A tryptophan in a loop, with a leucine close behind it and helices on either side, marks this site on the transcription factor Adf-1-like from Liolophura japonica. The binder is a nanobody.

Target sequence, possibly a single domain of the protein: MPGQWSTEEIKQLICEVEERPTLWNVLVDEYRDRVKKSDSWKQVAEALNKEQCEVEKKFHTLRTQYAAEVKAEEKRKSGSEGVVKKSKWQYMEALSFVGAGMKKRQGSSSEVGPLYAC

Starting nanobody: QVQLQESGGGLVQPGGSLRLSCAASGSSIGGRYYGWYRQAPGKQREPVAISTRSGRTYYAEPVKGRFTISRDNAQNKVYLQMNSLKPEDTAVYYCWLPLFFDYAGSWGQGTQVTVSS

Backbone model:
């Protein structure tokens, strides 16, 4: 079916994006270069044998879900006595680099900015 | 809950060095991304250095070649070695660690670095 993604394809997408800091790391110069970003997305698409718009759209969907999972974990943050607050969503650890590349609000852990937002 | 405590800041003359330390409690830092950020008066907090899970490091352009990020997994600490300090490095420095239990990450209170004659 067009537009369907297997778990293996999603894991590959996440790995391919993480390997290309231009797509997530605000400290690399190319992060702010639209042409270099588009080239990086093209390479991801080629690695997955998918269209560029398809891989971009899928990754944006994953970031949105990641942000929602982070928000849900923040609401459970007041647990005590070693209560595990981990999301049940299987891609949370693989997507952790999304948090490393983003700007944060001062003095709070309650907000997560998407990696692609500028 | 994971707590982060920065230390090692202070007043230093231009050209001097400082080593910032960040102690993490409540969770292991091994196998994680981490970073150092800074905020000068009247400015937004900005990233200074990031280390990936594989140990690759990235630095903001104004600090490349002068600052070095590192970690000690056994002591559960992260460091920022700052050399050849300049007045424009004056800021409050924060460590940041995305946590497996709290993916939003945690910030410490920060440590003041002042570079002045």
């Amino acid at each position: 079916m067009p537009g369907q993604w297997s778990t293996e394809e999603i894991k590959q997408l996440i790995c391919e994006v993480e390997e290309r800091p231009t797509l997530w790391n605000v400290l690399v110069d190319e992060y702010r270069d639209r042409v270099k970003k588009s080239d990086s997305w093209k390479q991801v698409a080629e690695a997955l044998n998918k269209e560029q718009c398809e891989v971009e759209k899928k990754f944006h969907t994953l970031r949105t879900q990641y942000a929602a999972e982070v928000k849900a974990e923040e609401k459970r943050k007041s647990g005590s006595e070693g209560v595990v607050k981990k999301s049940k969503w299987q891609y949370m650890e693989a997507l952790s680099f999304v948090g490393a590349g983003m700007k944060k609000r001062q003095g709070s852990s309650s907000e997560v900015g998407p990696l692609y937002a500028c | 809950q994971v707590q982060l405590q920065e230390s090692g800041g202070g007043l230093v003359q231009p050209g001097g060095s400082l080593r910032l330390s960040c102690a993490a409690s409540g969770s292991s830092i091994g196998g994680r991304y981490y970073g150092w950020y800074r905020q000068a008066p009247g400015k937004q907090r900005e990233p200074v250095a990031i280390s990936t899970r594989s140990g690759r490091t990235y630095y903001a352009e104004p600090v490349k070649g002068r600052f070095t990020i590192s970690r000690d997994n056994a002591q559960n600490k992260v460091y920022l070695q700052m050399n050849s300090l300049k007045p424009e490095d004056t800021a409050v420095y924060y460590c940041w660690l995305p946590l497996f239990f709290d993916y939003a990450g945690s910030w410490g209170q920060g440590t003041q670095v002042t570079v002045s004659s």

Residues are numbered sequentially along each chain, not by an antibody scheme. Every structure here is computed, and every verdict on binding comes from prediction rather than measurement.

At the start, the nanobody's CDR1, CDR2 and framework face that tryptophan, W24, and the target's E18, L27, F97 and A100. CDR3 reaches across to the target's K77, K86, M92 and E93. Each mutant is made from the best design so far, the template, and compared with it. All mutations are in the nanobody.

Q: What happens with F101D/D102S, a pair of neighbouring mutations in CDR3?

A: Predicted affinity rises, and this mutant becomes the template. F101 lay against the target's K86, and D102 formed a salt bridge with K77. Now D101 only grazes the target's E73 and K86, and S102 grazes E73. Small polar residues may suit this charged surface, but the contacts do not explain the gain, and neither mutation can take the credit alone.

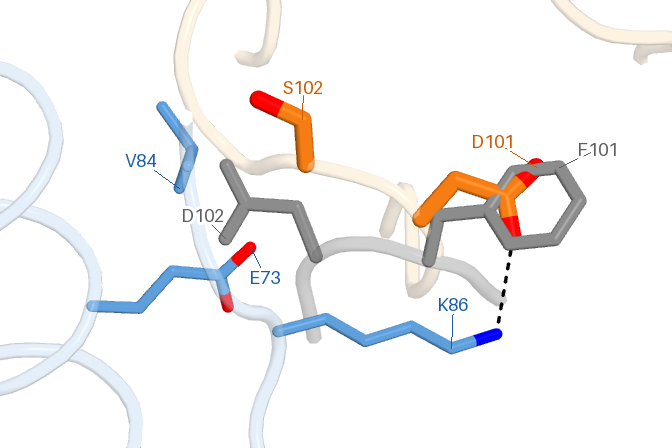
F101D/D102S near the target's E73, V84 and K86, with the old binder laid onto the new pose, old side chains gray, new ones orange and target residues blue. Each close-up shows one of several predicted models, with close polar atoms joined by dashes; the discussion ignores those that don't recur across predictions.

Q: What does G105T do, further along CDR3?

A: Predicted affinity holds steady, so the template stays. The glycine hardly reached the target's K77, whereas threonine rests against it. An added contact with a flexible lysine seems to be worth little.

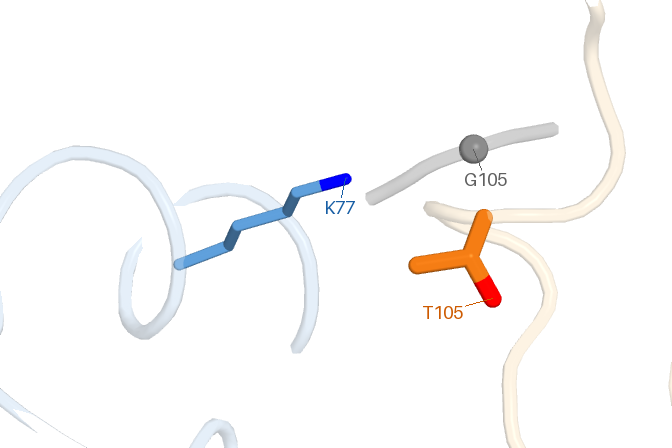
G105T beside the target's K77.

Q: And F100Y, which adds a hydroxyl to a CDR3 ring?

A: There is no real change in predicted affinity, and the mutation is set aside. Phenylalanine packed against the target's M92 and E93, while tyrosine merely brushes K86. That packing therefore looks dispensable.

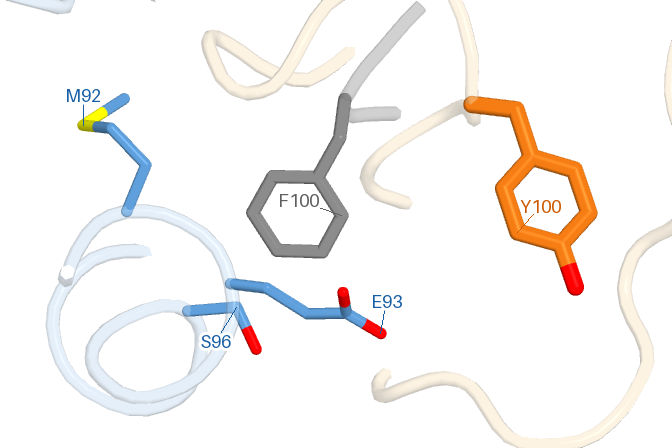
F100Y with the target's M92, E93 and S96.

Q: How does I50G, in CDR2, fare?

A: Predicted affinity falls sharply. I50 sat against the target's L27 and A100, and with glycine the complex can no longer be modelled with confidence. The branched side chain probably fills a hydrophobic space between loop and helix that glycine leaves empty.

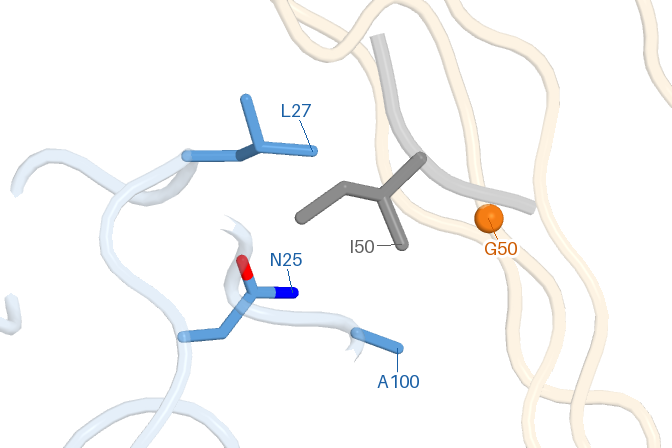
I50G among the target's N25, L27 and A100.

Q: What about Y59L, also in CDR2?

A: Predicted affinity stays about level, and Y59 is retained. Tyrosine and leucine alike only skim the target's L27, which suggests that this position lies at the rim of the interface.

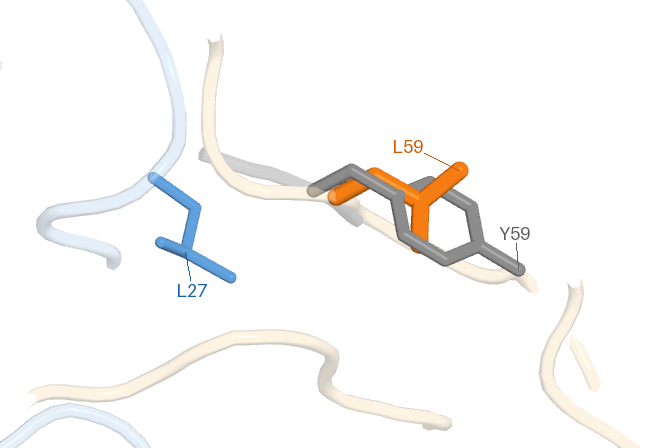
Y59L near the target's L27.

Q: What follows from Y33N in CDR1?

A: The mutant's predicted affinity falls. Y33 hydrogen-bonded to the target's E18 while packing against W24, F97 and A100. With asparagine, no reliable pose emerges. It can form hydrogen bonds, but presumably lacks both the reach and the broad nonpolar face of tyrosine.

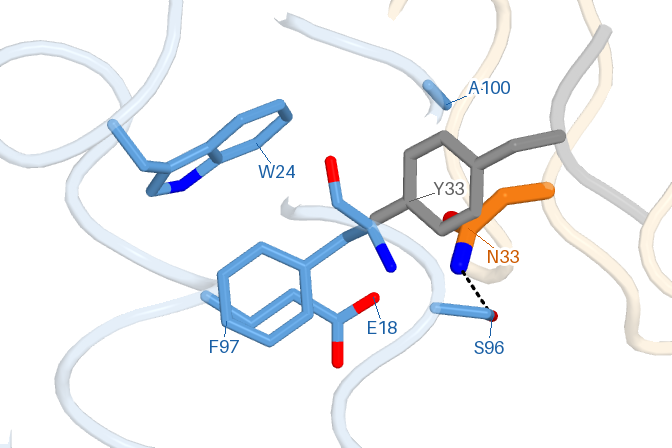
Y33N with the target's E18, W24, S96, F97 and A100.

Q: Suppose we make D101Y in CDR3?

A: Predicted affinity falls, so D101 stays. Aspartate lightly touched the target's E73 and K86, and tyrosine grazes only E73. Elsewhere, the nanobody's I50 loses its packing on the target's A100, and its P98 comes away from the target's S96. A bulky ring here may shift how the binder sits, or the acid may be missed among the nearby lysines.

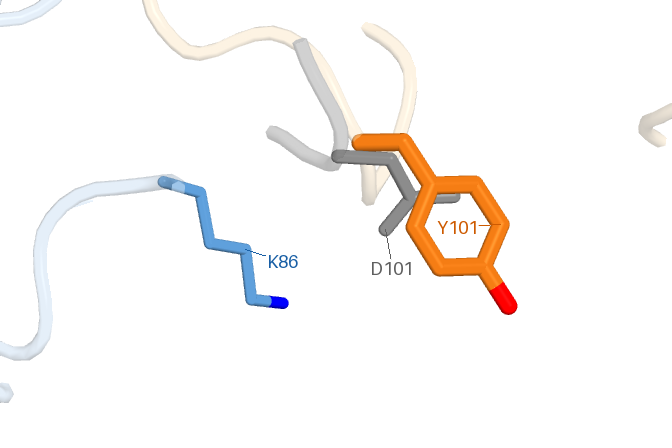
D101Y beside the target's K86.

Q: What does F100L do in the same loop?

A: It leaves predicted affinity much as it was and is not carried forward. Packing on the target's M92 and E93 gives way to a backbone hydrogen bond with K86. Meanwhile, the nanobody's Y33 and P98 lose their packing on the target's W24 and S96, respectively. The gain and the losses may cancel.

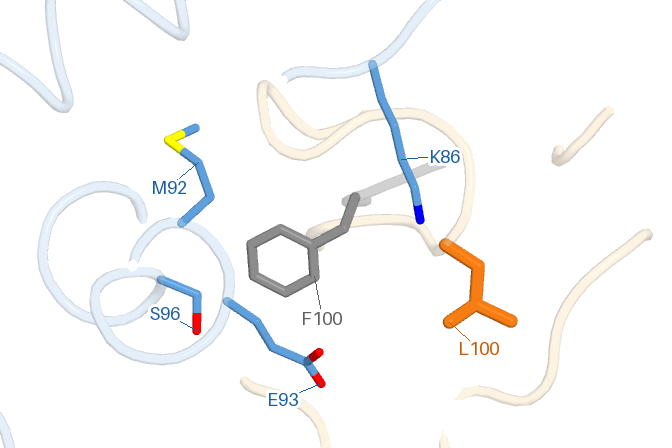
F100L with the target's K86, M92, E93 and S96.

Q: How about Y33K/F100I, which alters CDR1 and CDR3 together?

A: Predicted affinity falls a long way. Y33 had engaged the target's E18, W24, F97 and A100, and F100 its M92 and E93, but this mutant has no trustworthy pose. Lysine could in principle pair with E18, yet it offers no ring. Earlier mutants make position 33 the likelier cause, though the pair cannot establish that.

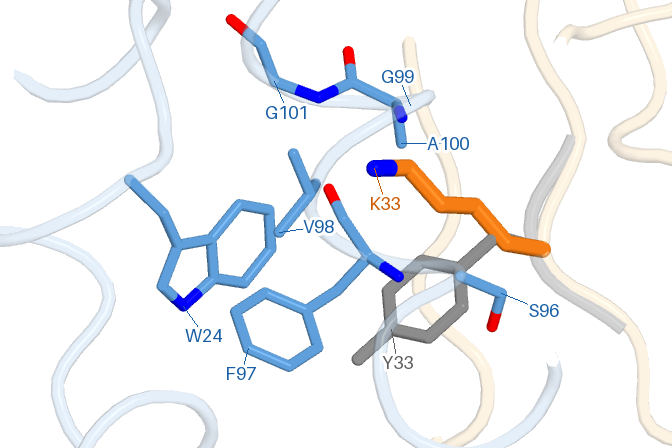
Y33K, with the mutant laid onto the template's pose, near the target's W24, S96, F97 and A100.

Q: What is the effect of R53G in CDR2?

A: Predicted affinity falls. The arginine's salt bridge with the target's E18 is gone, and the nanobody takes a different pose, in which the backbone of G53 hydrogen-bonds to that of the target's S96. The charge pair probably helps to set the binder's orientation, and the new bond does not appear to replace it.

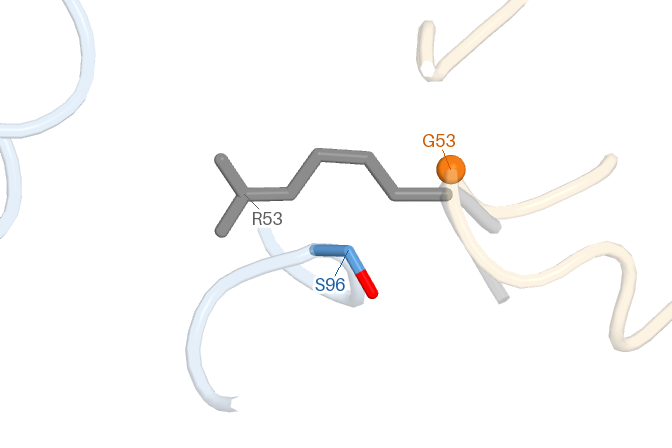
R53G near the target's S96, with the old binder laid onto the new pose.

Q: What happens when CDR1 takes Y33A?

A: A steep fall in predicted affinity follows, and the binder's placement becomes uncertain. A methyl group can neither hydrogen-bond to the target's E18 nor span W24, F97 and A100 as tyrosine did. Being nonpolar is apparently not enough here.

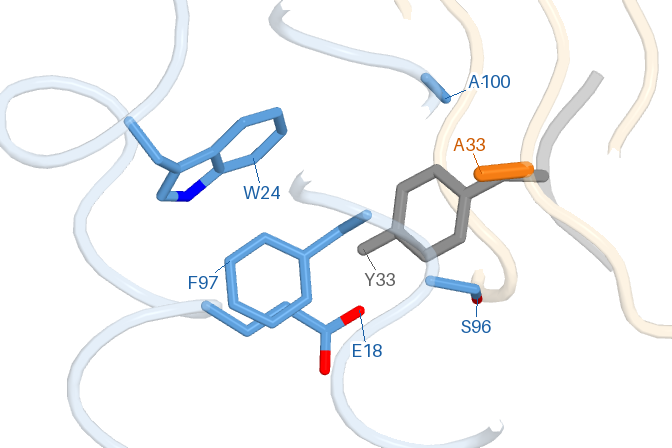
Y33A with the target's E18, W24, S96, F97 and A100.

Q: And S106E, near the end of CDR3?

A: Predicted affinity hardly moves, and the template stands. Serine had no steady partner, while glutamate forms a salt bridge with the target's K77. If that pair is exposed, it may only just repay the cost of displacing water from both charges.

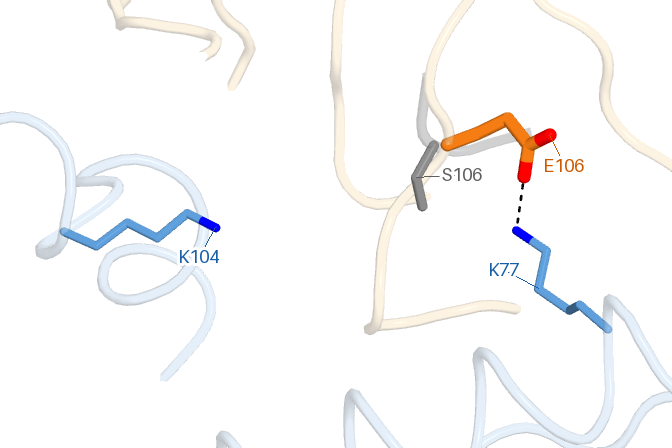
S106E with the target's K77 and K104.

Q: What do we get from R53V/P98Y, in CDR2 and CDR3?

A: Predicted affinity falls heavily. R53 had paired with the target's E18 and P98 had rested on S96, but no dependable pose is found for the mutant. Valine cannot make the salt bridge, and tyrosine may crowd the helix around S96. Their shares of the loss cannot be separated.

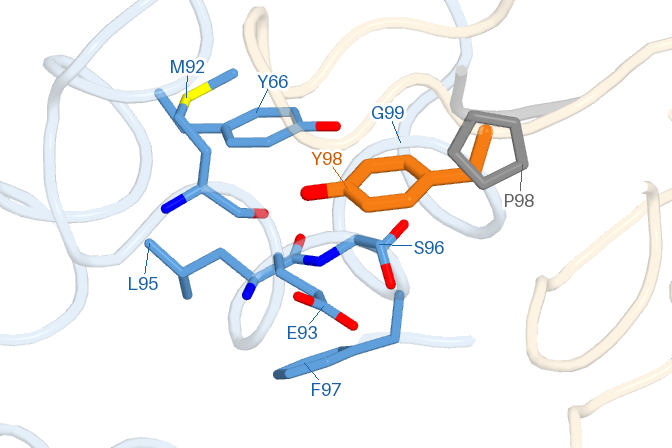
P98Y, with the mutant laid onto the template's pose, near the target's Y66, M92, E93, S96 and F97.

Q: What does F100N do in CDR3?

A: Predicted affinity rises greatly, and this is the new template. Asparagine gives up the packing on the target's M92 and E93 and makes a backbone hydrogen bond with K86, while the nanobody's R53 gains a hydrogen bond to the target's S96. Leucine also made a backbone bond to K86 without benefit, so that bond alone is no explanation. Perhaps a small polar residue lets the loop settle without disturbing packing elsewhere.

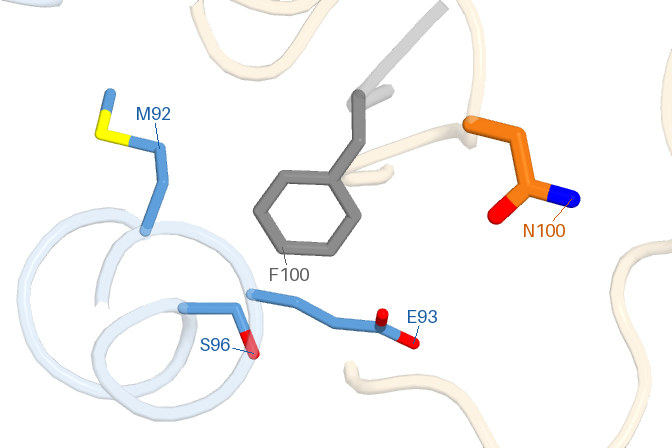
F100N with the target's M92, E93 and S96.

Q: How does P98I, in the same loop, compare?

A: Predicted affinity rises, so I98 joins the template. Proline and isoleucine both only brush the target's S96, and the direct contacts do not account for the difference. Elsewhere, the nanobody's Y33 gains packing on S96, while its S102 loses a hydrogen bond to the target's E73. Freeing the backbone from proline's ring may let the binder seat itself better.

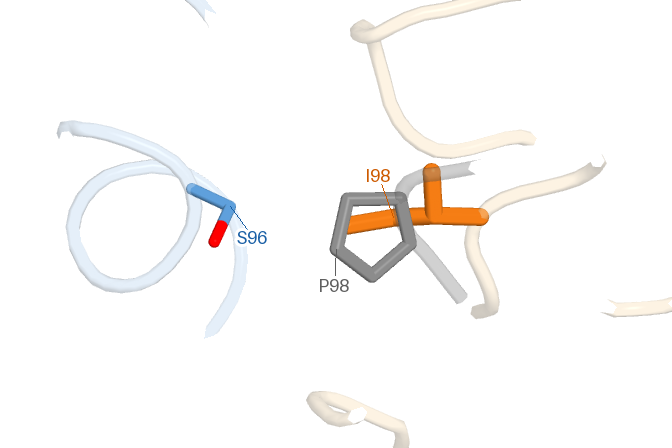
P98I beside the target's S96.

Q: What comes of Y33G in CDR1?

A: The fall in predicted affinity is large. In this template, Y33 hydrogen-bonds to the target's E18 and packs against it, along with W24, S96, F97 and A100. Glycine has no side chain to do either job, which likely explains why no convincing pose is obtained.

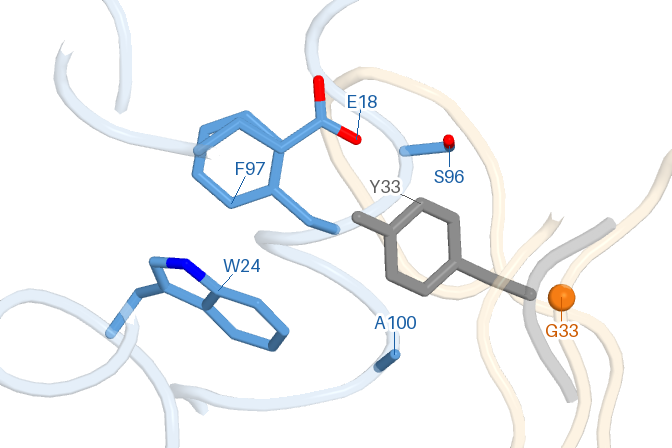
Y33G, with the mutant laid onto the template's pose, among the target's E18, W24, S96, F97 and A100.

Q: And what of Y103V in CDR3?

A: Predicted affinity falls markedly. Y103 packed against the target's K86, M92 and E93 and made a backbone hydrogen bond with E73. Valine keeps M92 and picks up S87 but loses the rest. The nanobody's I98 now packs on the target's S96, yet Y33 loses its packing on both W24 and S96. The large ring seems to brace CDR3, with effects that reach CDR1.

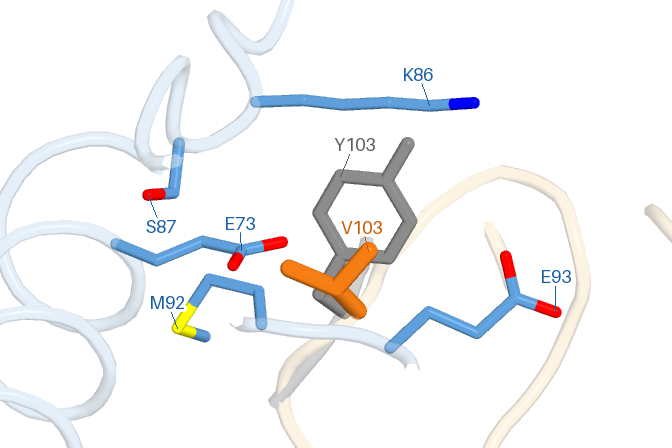
Y103V with the target's E73, K86, S87, M92 and E93.

Q: What happens with Y33Q/Y58V, in CDR1 and CDR2?

A: Predicted affinity falls far, and the pose cannot be trusted. Y33 had occupied the patch around the target's E18, W24 and F97, while Y58 covered P21, L27 and V28. Both replacements offer less nonpolar surface, a plausible cause, but the contribution of Y58 is not isolated.

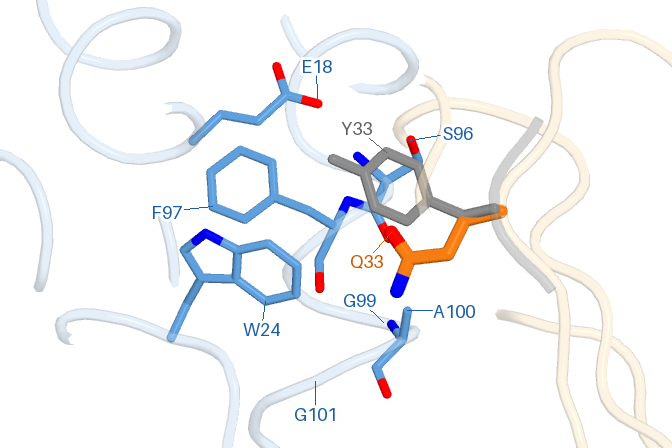
Y33Q, with the mutant laid onto the template's pose, near the target's E18, W24, F97 and A100.

The best design overall carries P98I/F100N/F101D/D102S. Its predicted affinity is far above that of the start, and its interface is modelled with confidence.

Final nanobody: QVQLQESGGGLVQPGGSLRLSCAASGSSIGGRYYGWYRQAPGKQREPVAISTRSGRTYYAEPVKGRFTISRDNAQNKVYLQMNSLKPEDTAVYYCWLILNDSYAGSWGQGTQVTVSS

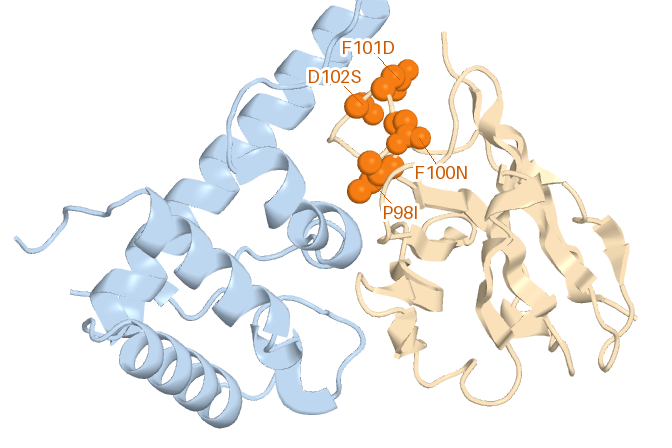
The final complex, with the target pale blue, the binder pale orange and the side chains that differ from the start as orange spheres.

What, then, does this target want? The predictions favor a binder with tyrosine at 33, hydrogen-bonding to the target's E18 and packing on W24 and F97. They favor a hydrophobic side chain such as isoleucine at 50, against the target's L27 and A100, arginine at 53 to pair with E18, and a large ring at 103 against K86, M92 and E93. The nanobody's Y37, P47, Y58, W96, A104 and W107 also make contacts, but were not tested individually.

Within CDR3, the predictions favor isoleucine over proline at 98, followed by small polar residues: N100, with its backbone bond to the target's K86, and D101 and S102, which in the final model make a salt bridge and a hydrogen bond with K77. They argue against replacing Y33, shrinking I50, R53 or Y103, and putting tyrosine at 101. Extra contacts with the target's K77 from positions 105 or 106 bring no clear predicted gain.